# Substitutions in a nanobody modelled against an ArsR family regulator

The target was an ArsR family transcriptional regulator from Roseibium aggregatum, possibly just one domain of it.

Target sequence: MDHPADHIFRTLADPTRRRLFEHLCIEGEQTVVALTKRAGVSQPAVSKHLAILKKCGLVSGQIAGRETRYSAQTKALVPLVDWTRRMSGFWESKLDSLEDLLGKMDQ

Starting nanobody: QVQLAETGGGLVQPGGARTLSCAASESLSDIIFMGWYRQAPGKPRELVAEILDEENIIYGDSLKGRFTISRDNAANTVNLQMNNLAPEDTALYYCNALVVGYSGDYDYWGQGTQVTVSS

The site combined an N-terminal stretch, including Asp6, Phe9, Arg10, Asp14 and Arg17, with a helical face bearing Lys48, Ala51, Ile52, Lys54 and Lys55. The nanobody's CDR3 mainly covered the former, while CDR1 and CDR2 met the latter. Numbering is sequential along each chain and follows no antibody scheme. All structures and binding outcomes here were computed, not measured.

## Trial 1: Y102E, D105K

Together, Y102E and D105K in CDR3 ranked far worse than the starting design. Tyr102 had hydrogen-bonded to the target's Asp6 and rested against Arg10, while Asp105 had formed a salt bridge with Arg17. The variant could not be placed reliably, perhaps because both pairings became repulsive.

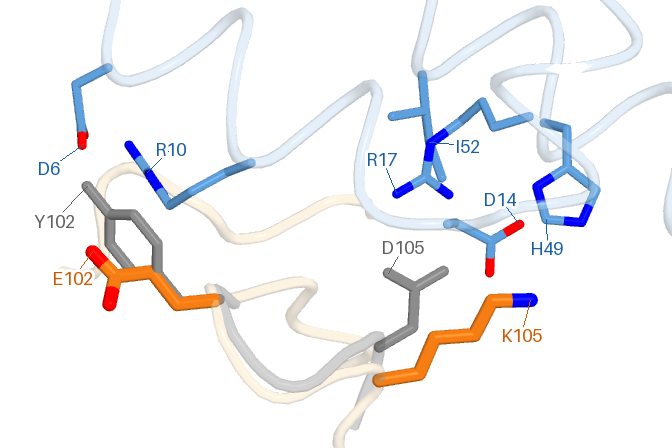
Y102E and D105K overlaid on the earlier pose near Asp6, Arg10, Asp14 and Arg17, with old side chains gray, new ones orange and target residues blue. Here and below, any dashes link polar atoms that lie close in one sampled model; the text goes by what most predictions agree on, which may be fewer bonds.

## Trial 2: L52F

L52F in CDR2 was predicted to be deleterious. Leucine had nestled against the target's Ala51 and Lys55, and with phenylalanine no dependable binding mode emerged. A rigid ring may have been too bulky there.

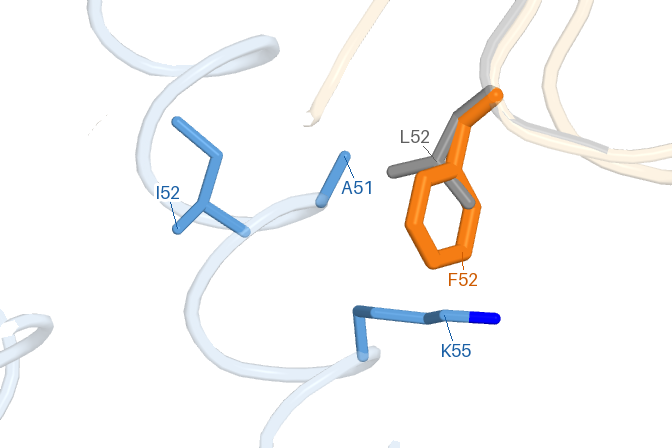
L52F overlaid on the earlier pose beside Ala51, Ile52 and Lys55.

## Trial 3: I58R

I58R in CDR2 was computed to be favorable and was carried forward. Isoleucine had lain against the target's Lys48, whereas arginine only grazed Pro44. Elsewhere, the binder's Tyr102 gained packing with Asp6, but these contacts did not clearly explain the improvement.

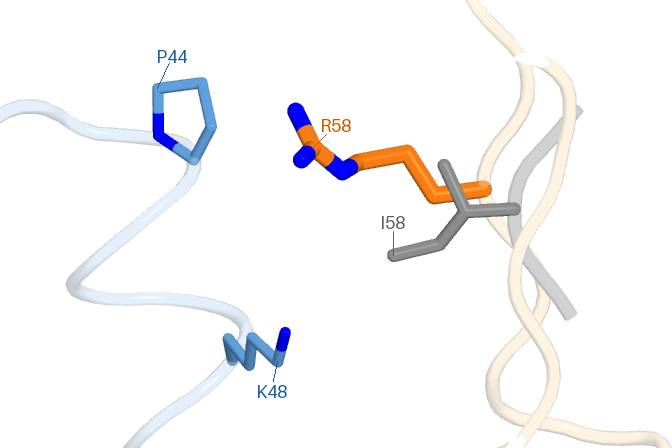
I58R with the target's Pro44 and Lys48.

## Trial 4: V100L, Y102F

The CDR3 pair V100L and Y102F ranked better, and both were kept. Like valine, Leu100 contacted the target's Arg10 and Ile52 and made a backbone hydrogen bond to Arg10. Phe102 still covered Asp6, Phe9 and Arg10, without tyrosine's hydrogen bond to Asp6, while the binder's Phe33 lost contact with Ala51. A better nonpolar fit may have outweighed these losses, though neither substitution was tested alone.

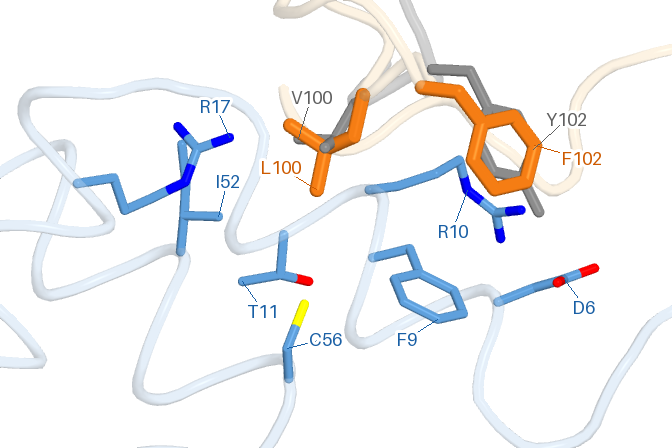
V100L and Y102F among the target's Asp6, Phe9, Arg10 and Ile52.

## Trial 5: G101E, F102W, G104S

Combining G101E, F102W and G104S in CDR3 was predicted to be strongly deleterious. Both glycines had skimmed the target's Ala13, and Phe102 had covered Asp6, Phe9 and Arg10. The pose became uncertain, possibly because larger side chains crowded or stiffened the loop.

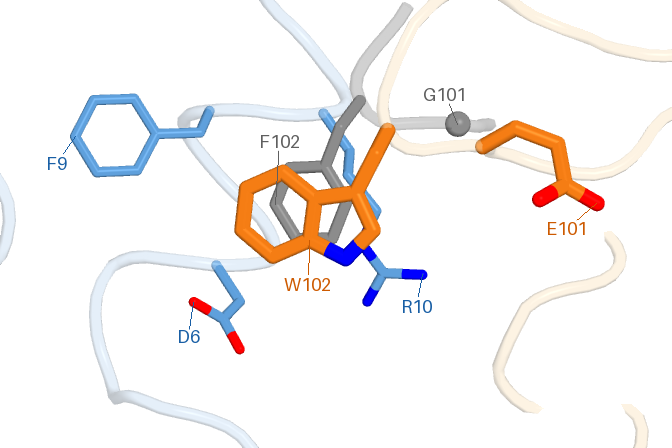
F102W and G101E near the target's Asp6, Phe9 and Arg10.

## Trial 6: I32V, D53E, L98D

With I32V, D53E and L98D, one in each CDR, the design ranked much worse. The original residues had only brushed the target: Ile32 at Ile52, Asp53 at Lys55, and Leu98 at Lys48 and Ile52. No convincing complex formed. A carboxylate beside nonpolar Ile52 was one plausible cause.

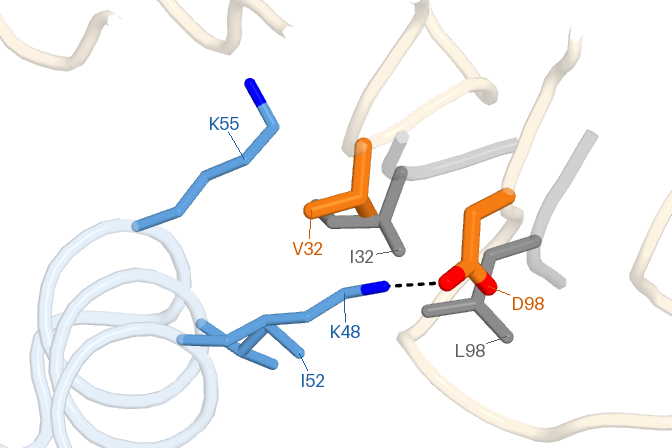
I32V and L98D near the target's Lys48, Ile52 and Lys55.

## Trial 7: I31L, L98I

I31L in CDR1 with L98I in CDR3 was computed to be unfavorable. Position 31 made no lasting target contact with either side chain. Ile98 stayed marginally in reach of the target's Lys48 but lost leucine's light touch on Ile52, which the binder's Ile32 now met more closely.

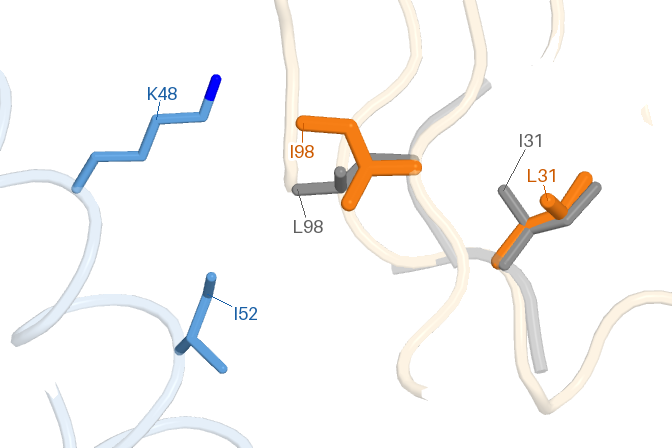
L98I and I31L with the target's Lys48 and Ile52.

## Trial 8: N56I, R58P

The CDR2 substitutions N56I and R58P ranked far below the best design so far. Asn56 had sat against the target's Ala51, with Arg58 at the fringe near Pro44. The variant had no trustworthy placement. Proline may have distorted the backbone, although its effect could not be separated from isoleucine's.

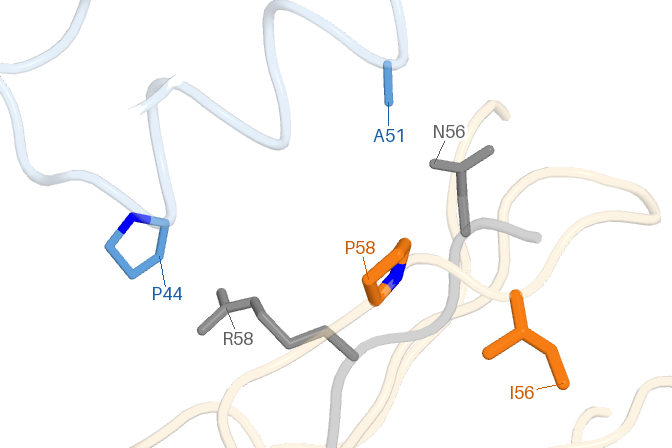
N56I and R58P near the target's Pro44 and Ala51.

## Trial 9: L98I

L98I alone also ranked worse. Position 98 again lost its touch on the target's Ile52 as the binder's Ile32 gained packing there. This substitution could therefore account for trial 7, suggesting that leucine's shape suited the position better than a side chain branching near the backbone.

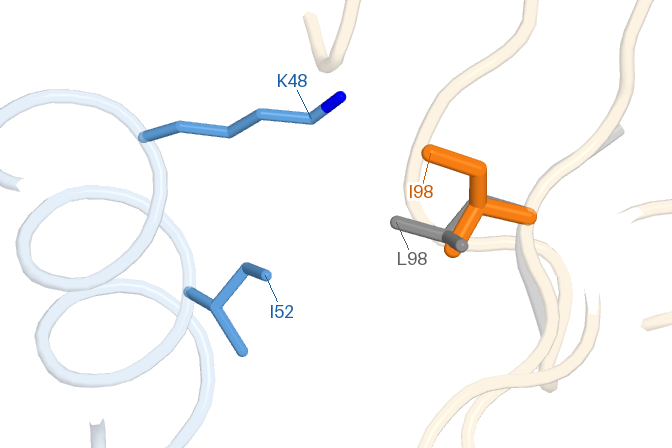
L98I beside the target's Lys48 and Ile52.

## Trial 10: D30G, G101S, F102W

D30G in CDR1, with G101S and F102W in CDR3, was predicted to be deleterious. Gly30 gave up a faint contact with the target's Arg10, while Ser101 remained as peripheral as glycine. Trp102 retained Phe9 and Arg10 but lost Asp6. The binder's Ile32 gained packing with Ile52, yet Leu100 lost its packing with Arg10. A looser hold around that arginine may have explained the decline.

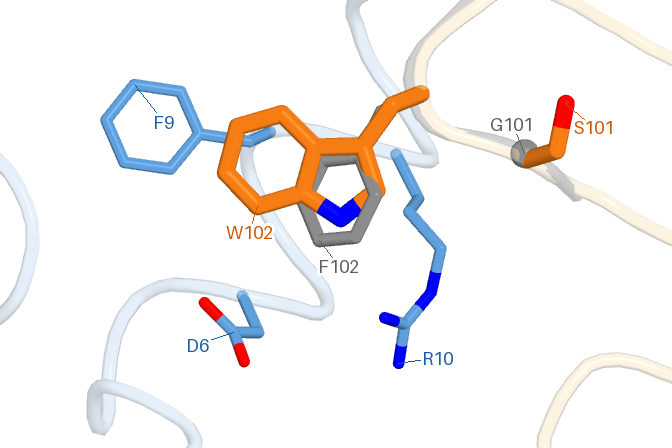
F102W and G101S near the target's Asp6, Phe9 and Arg10.

## Trial 11: L100F

L100F was predicted to be roughly neutral and was not adopted. The ring kept the target's Arg10 and Ile52 and reached Thr11, but the backbone hydrogen bond disappeared. The binder's Ile32 gained Ile52, and Asp105 gained packing and a backbone hydrogen bond with Asp14. However, Phe102 came away from Asp6, Phe9 and Arg10, so gains and losses apparently cancelled.

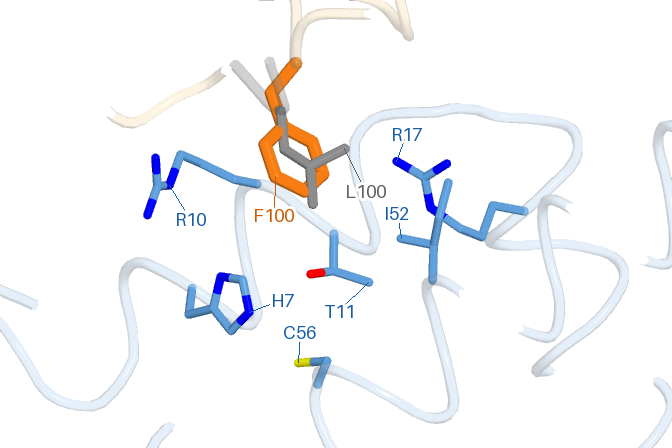
L100F among the target's Arg10, Thr11 and Ile52.

## Trial 12: L100W, G101E, F102K

L100W, G101E and F102K were together computed to be highly unfavorable, leaving the pose unresolved. Leu100 and Phe102 had flanked the target's Arg10, with Gly101 lightly touching it. Tryptophan may have been oversized, and lysine would have brought positive charge toward the arginine.

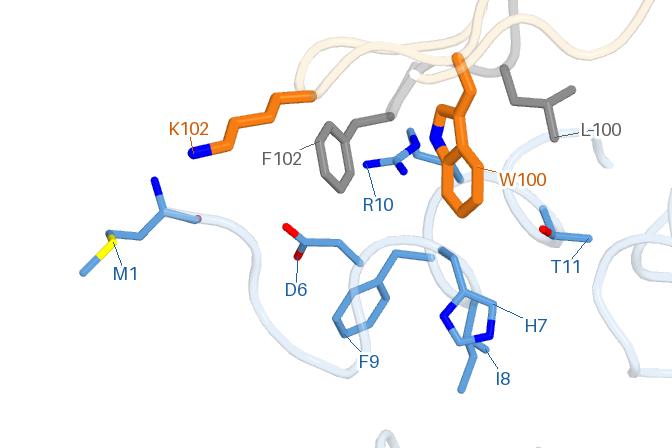
L100W and F102K overlaid on the earlier pose near Asp6, Phe9, Arg10 and Thr11.

## Trial 13: F33L, E55L, G101A

The combination of F33L, E55L and G101A ranked far worse. Phe33 in CDR1 had lain across the target's Lys48 and Ile52, whereas Glu55 only skirted Lys54 and Gly101 skirted Arg10 and Ala13. No reliable arrangement was found. Losing the broad aromatic surface was a possible reason.

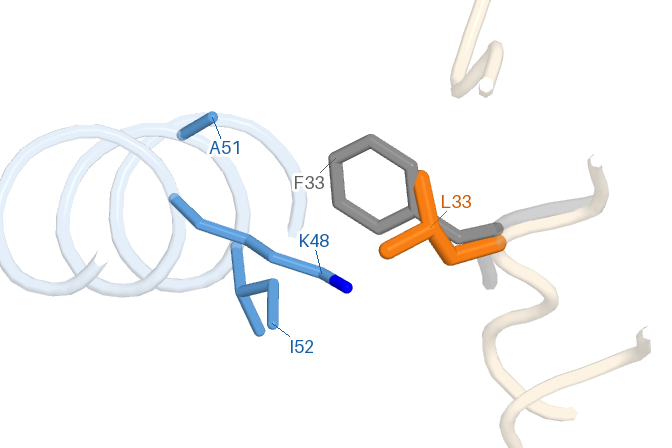
F33L overlaid on the earlier pose beside Lys48, Ala51 and Ile52.

## Trial 14: F33D, L52R, R58K

Introducing F33D, L52R and R58K was predicted to be severely deleterious, and the binder's placement became doubtful. Phe33 and Leu52 had together covered the target's Lys48, Ala51, Ile52 and Lys55, while Arg58 was peripheral. Charged replacements probably suited this nonpolar packing poorly, with arginine also facing Lys55.

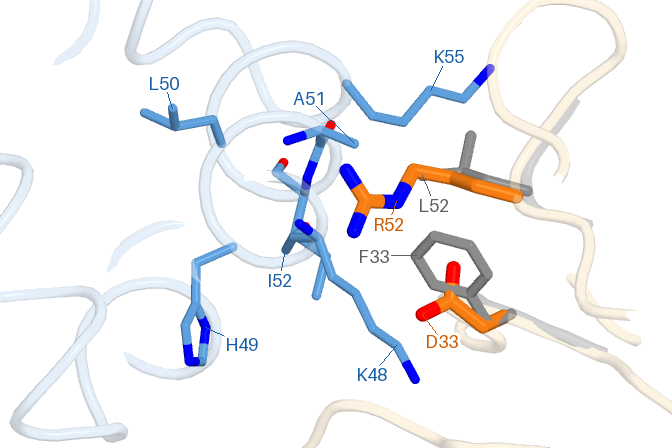
L52R and F33D overlaid on the earlier pose near Lys48, Ala51, Ile52 and Lys55.

## Trial 15: F33Q, L98D, D105E

F33Q, L98D and D105E gave a design that ranked much worse and lacked a credible pose. Phe33 and, more weakly, Leu98 had offered nonpolar surface to the target's Lys48 and Ile52, which polar replacements would likely supply less well. Glu105 preserved the charge that had paired with Arg17, but its own effect was unknown.

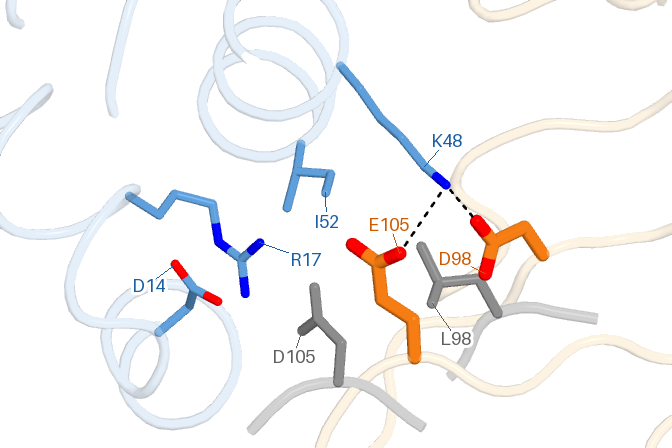
D105E and L98D near the target's Asp14, Arg17, Lys48 and Ile52.

## Trial 16: D30N, I32A, N56D

D30N and I32A in CDR1, with N56D in CDR2, were computed to be favorable, and all were carried forward. Marginal contacts became real packing, with Asn30 against the target's Arg10 and Ala32 against Ile52. Asp56 kept Ala51 and added a salt bridge to Lys54, while the binder's Phe33 regained Ala51. The smaller alanine may have allowed a closer approach and the new acid suited the lysine-rich helix, but no single substitution could be credited.

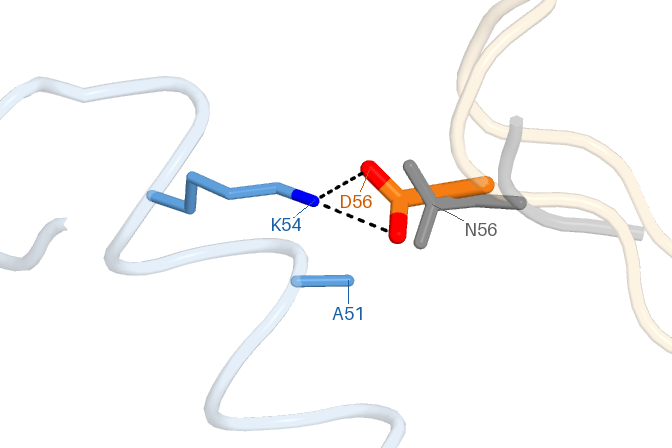
N56D with the target's Ala51 and Lys54.

## Trial 17: L100Y

L100Y ranked far worse than the new best design so far. Tyrosine contacted the target's Arg10 and Ile52 as leucine had, and the binder's Asn30 lost its packing with Arg10. That hardly explained so large a drop. Since phenylalanine had been tolerated, the hydroxyl may have fitted poorly, although the two were tested in different backgrounds.

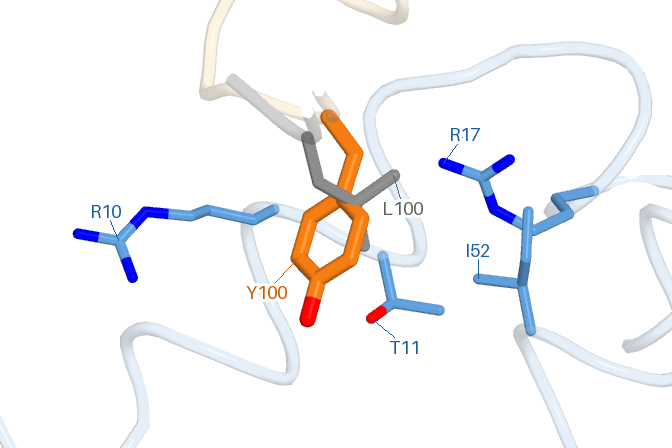
L100Y among the target's Arg10, Thr11, Arg17 and Ile52.

## Trial 18: D53E, F102V, D105P

D53E, F102V and D105P were predicted to be strongly deleterious, with no settled binding mode. By now Asp53 formed a salt bridge with the target's Lys55, Phe102 covered Asp6, Phe9 and Arg10, and Asp105 paired with Arg17. Lengthening the first acid, shrinking the ring or losing the second acid could each have contributed.

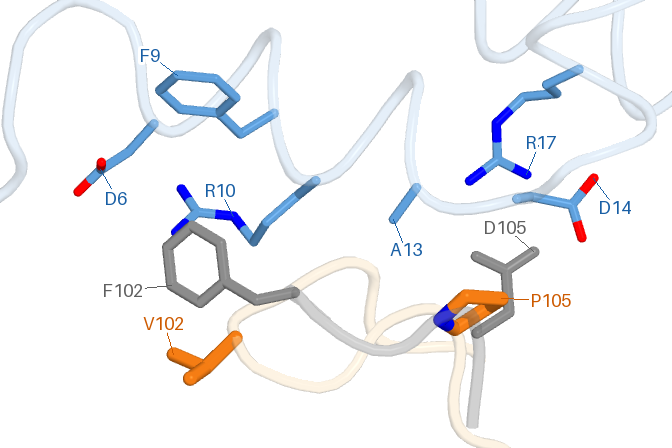
F102V and D105P overlaid on the earlier pose near Asp6, Phe9, Arg10 and Arg17.

## What this target wants from a binder

The best design came from trial 16 and carried D30N, I32A, N56D, I58R, V100L and Y102F. It ranked far better than the start, and its predicted interface was moderately confident.

Final sequence: QVQLAETGGGLVQPGGARTLSCAASESLSNIAFMGWYRQAPGKPRELVAEILDEEDIRYGDSLKGRFTISRDNAANTVNLQMNNLAPEDTALYYCNALVLGFSGDYDYWGQGTQVTVSS

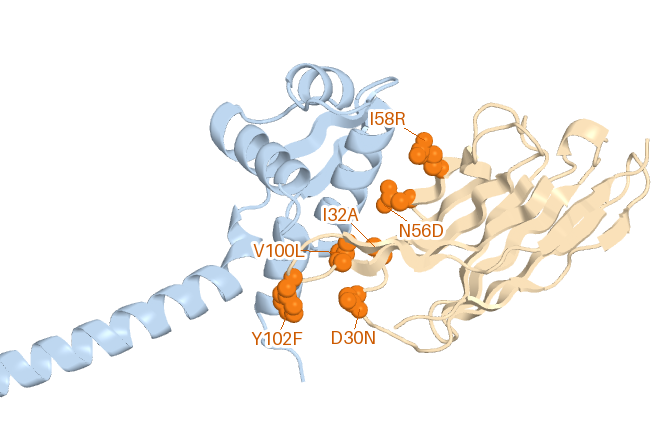
The final complex, with the target pale blue, the binder pale orange and side chains that differ from the start as orange spheres.

The predictions favored a nonpolar core. The binder's Phe33 and Leu52 covered the helix from Lys48 to Lys55, Leu100 spanned Arg10 and Ile52, and Phe102 lay over Asp6, Phe9 and Arg10. Small Ala32 against Ile52 and neutral Asn30 against Arg10 completed the packing, while Arg58 ranked above isoleucine at the edge.

Around that core, the favored design paired acids with the target's basic residues: Glu50 with Lys48, Asp53 with Lys55, Asp56 with Lys54, and Asp105 with Arg17, despite nearby Asp14.

The clearest binder substitutions to avoid, each tested alone, were L52F, L98I and L100Y. The predictions also disfavored charges at nonpolar positions, replacing Phe33, Gly101 or Asp105, and introducing proline, though that evidence came only from combined substitutions.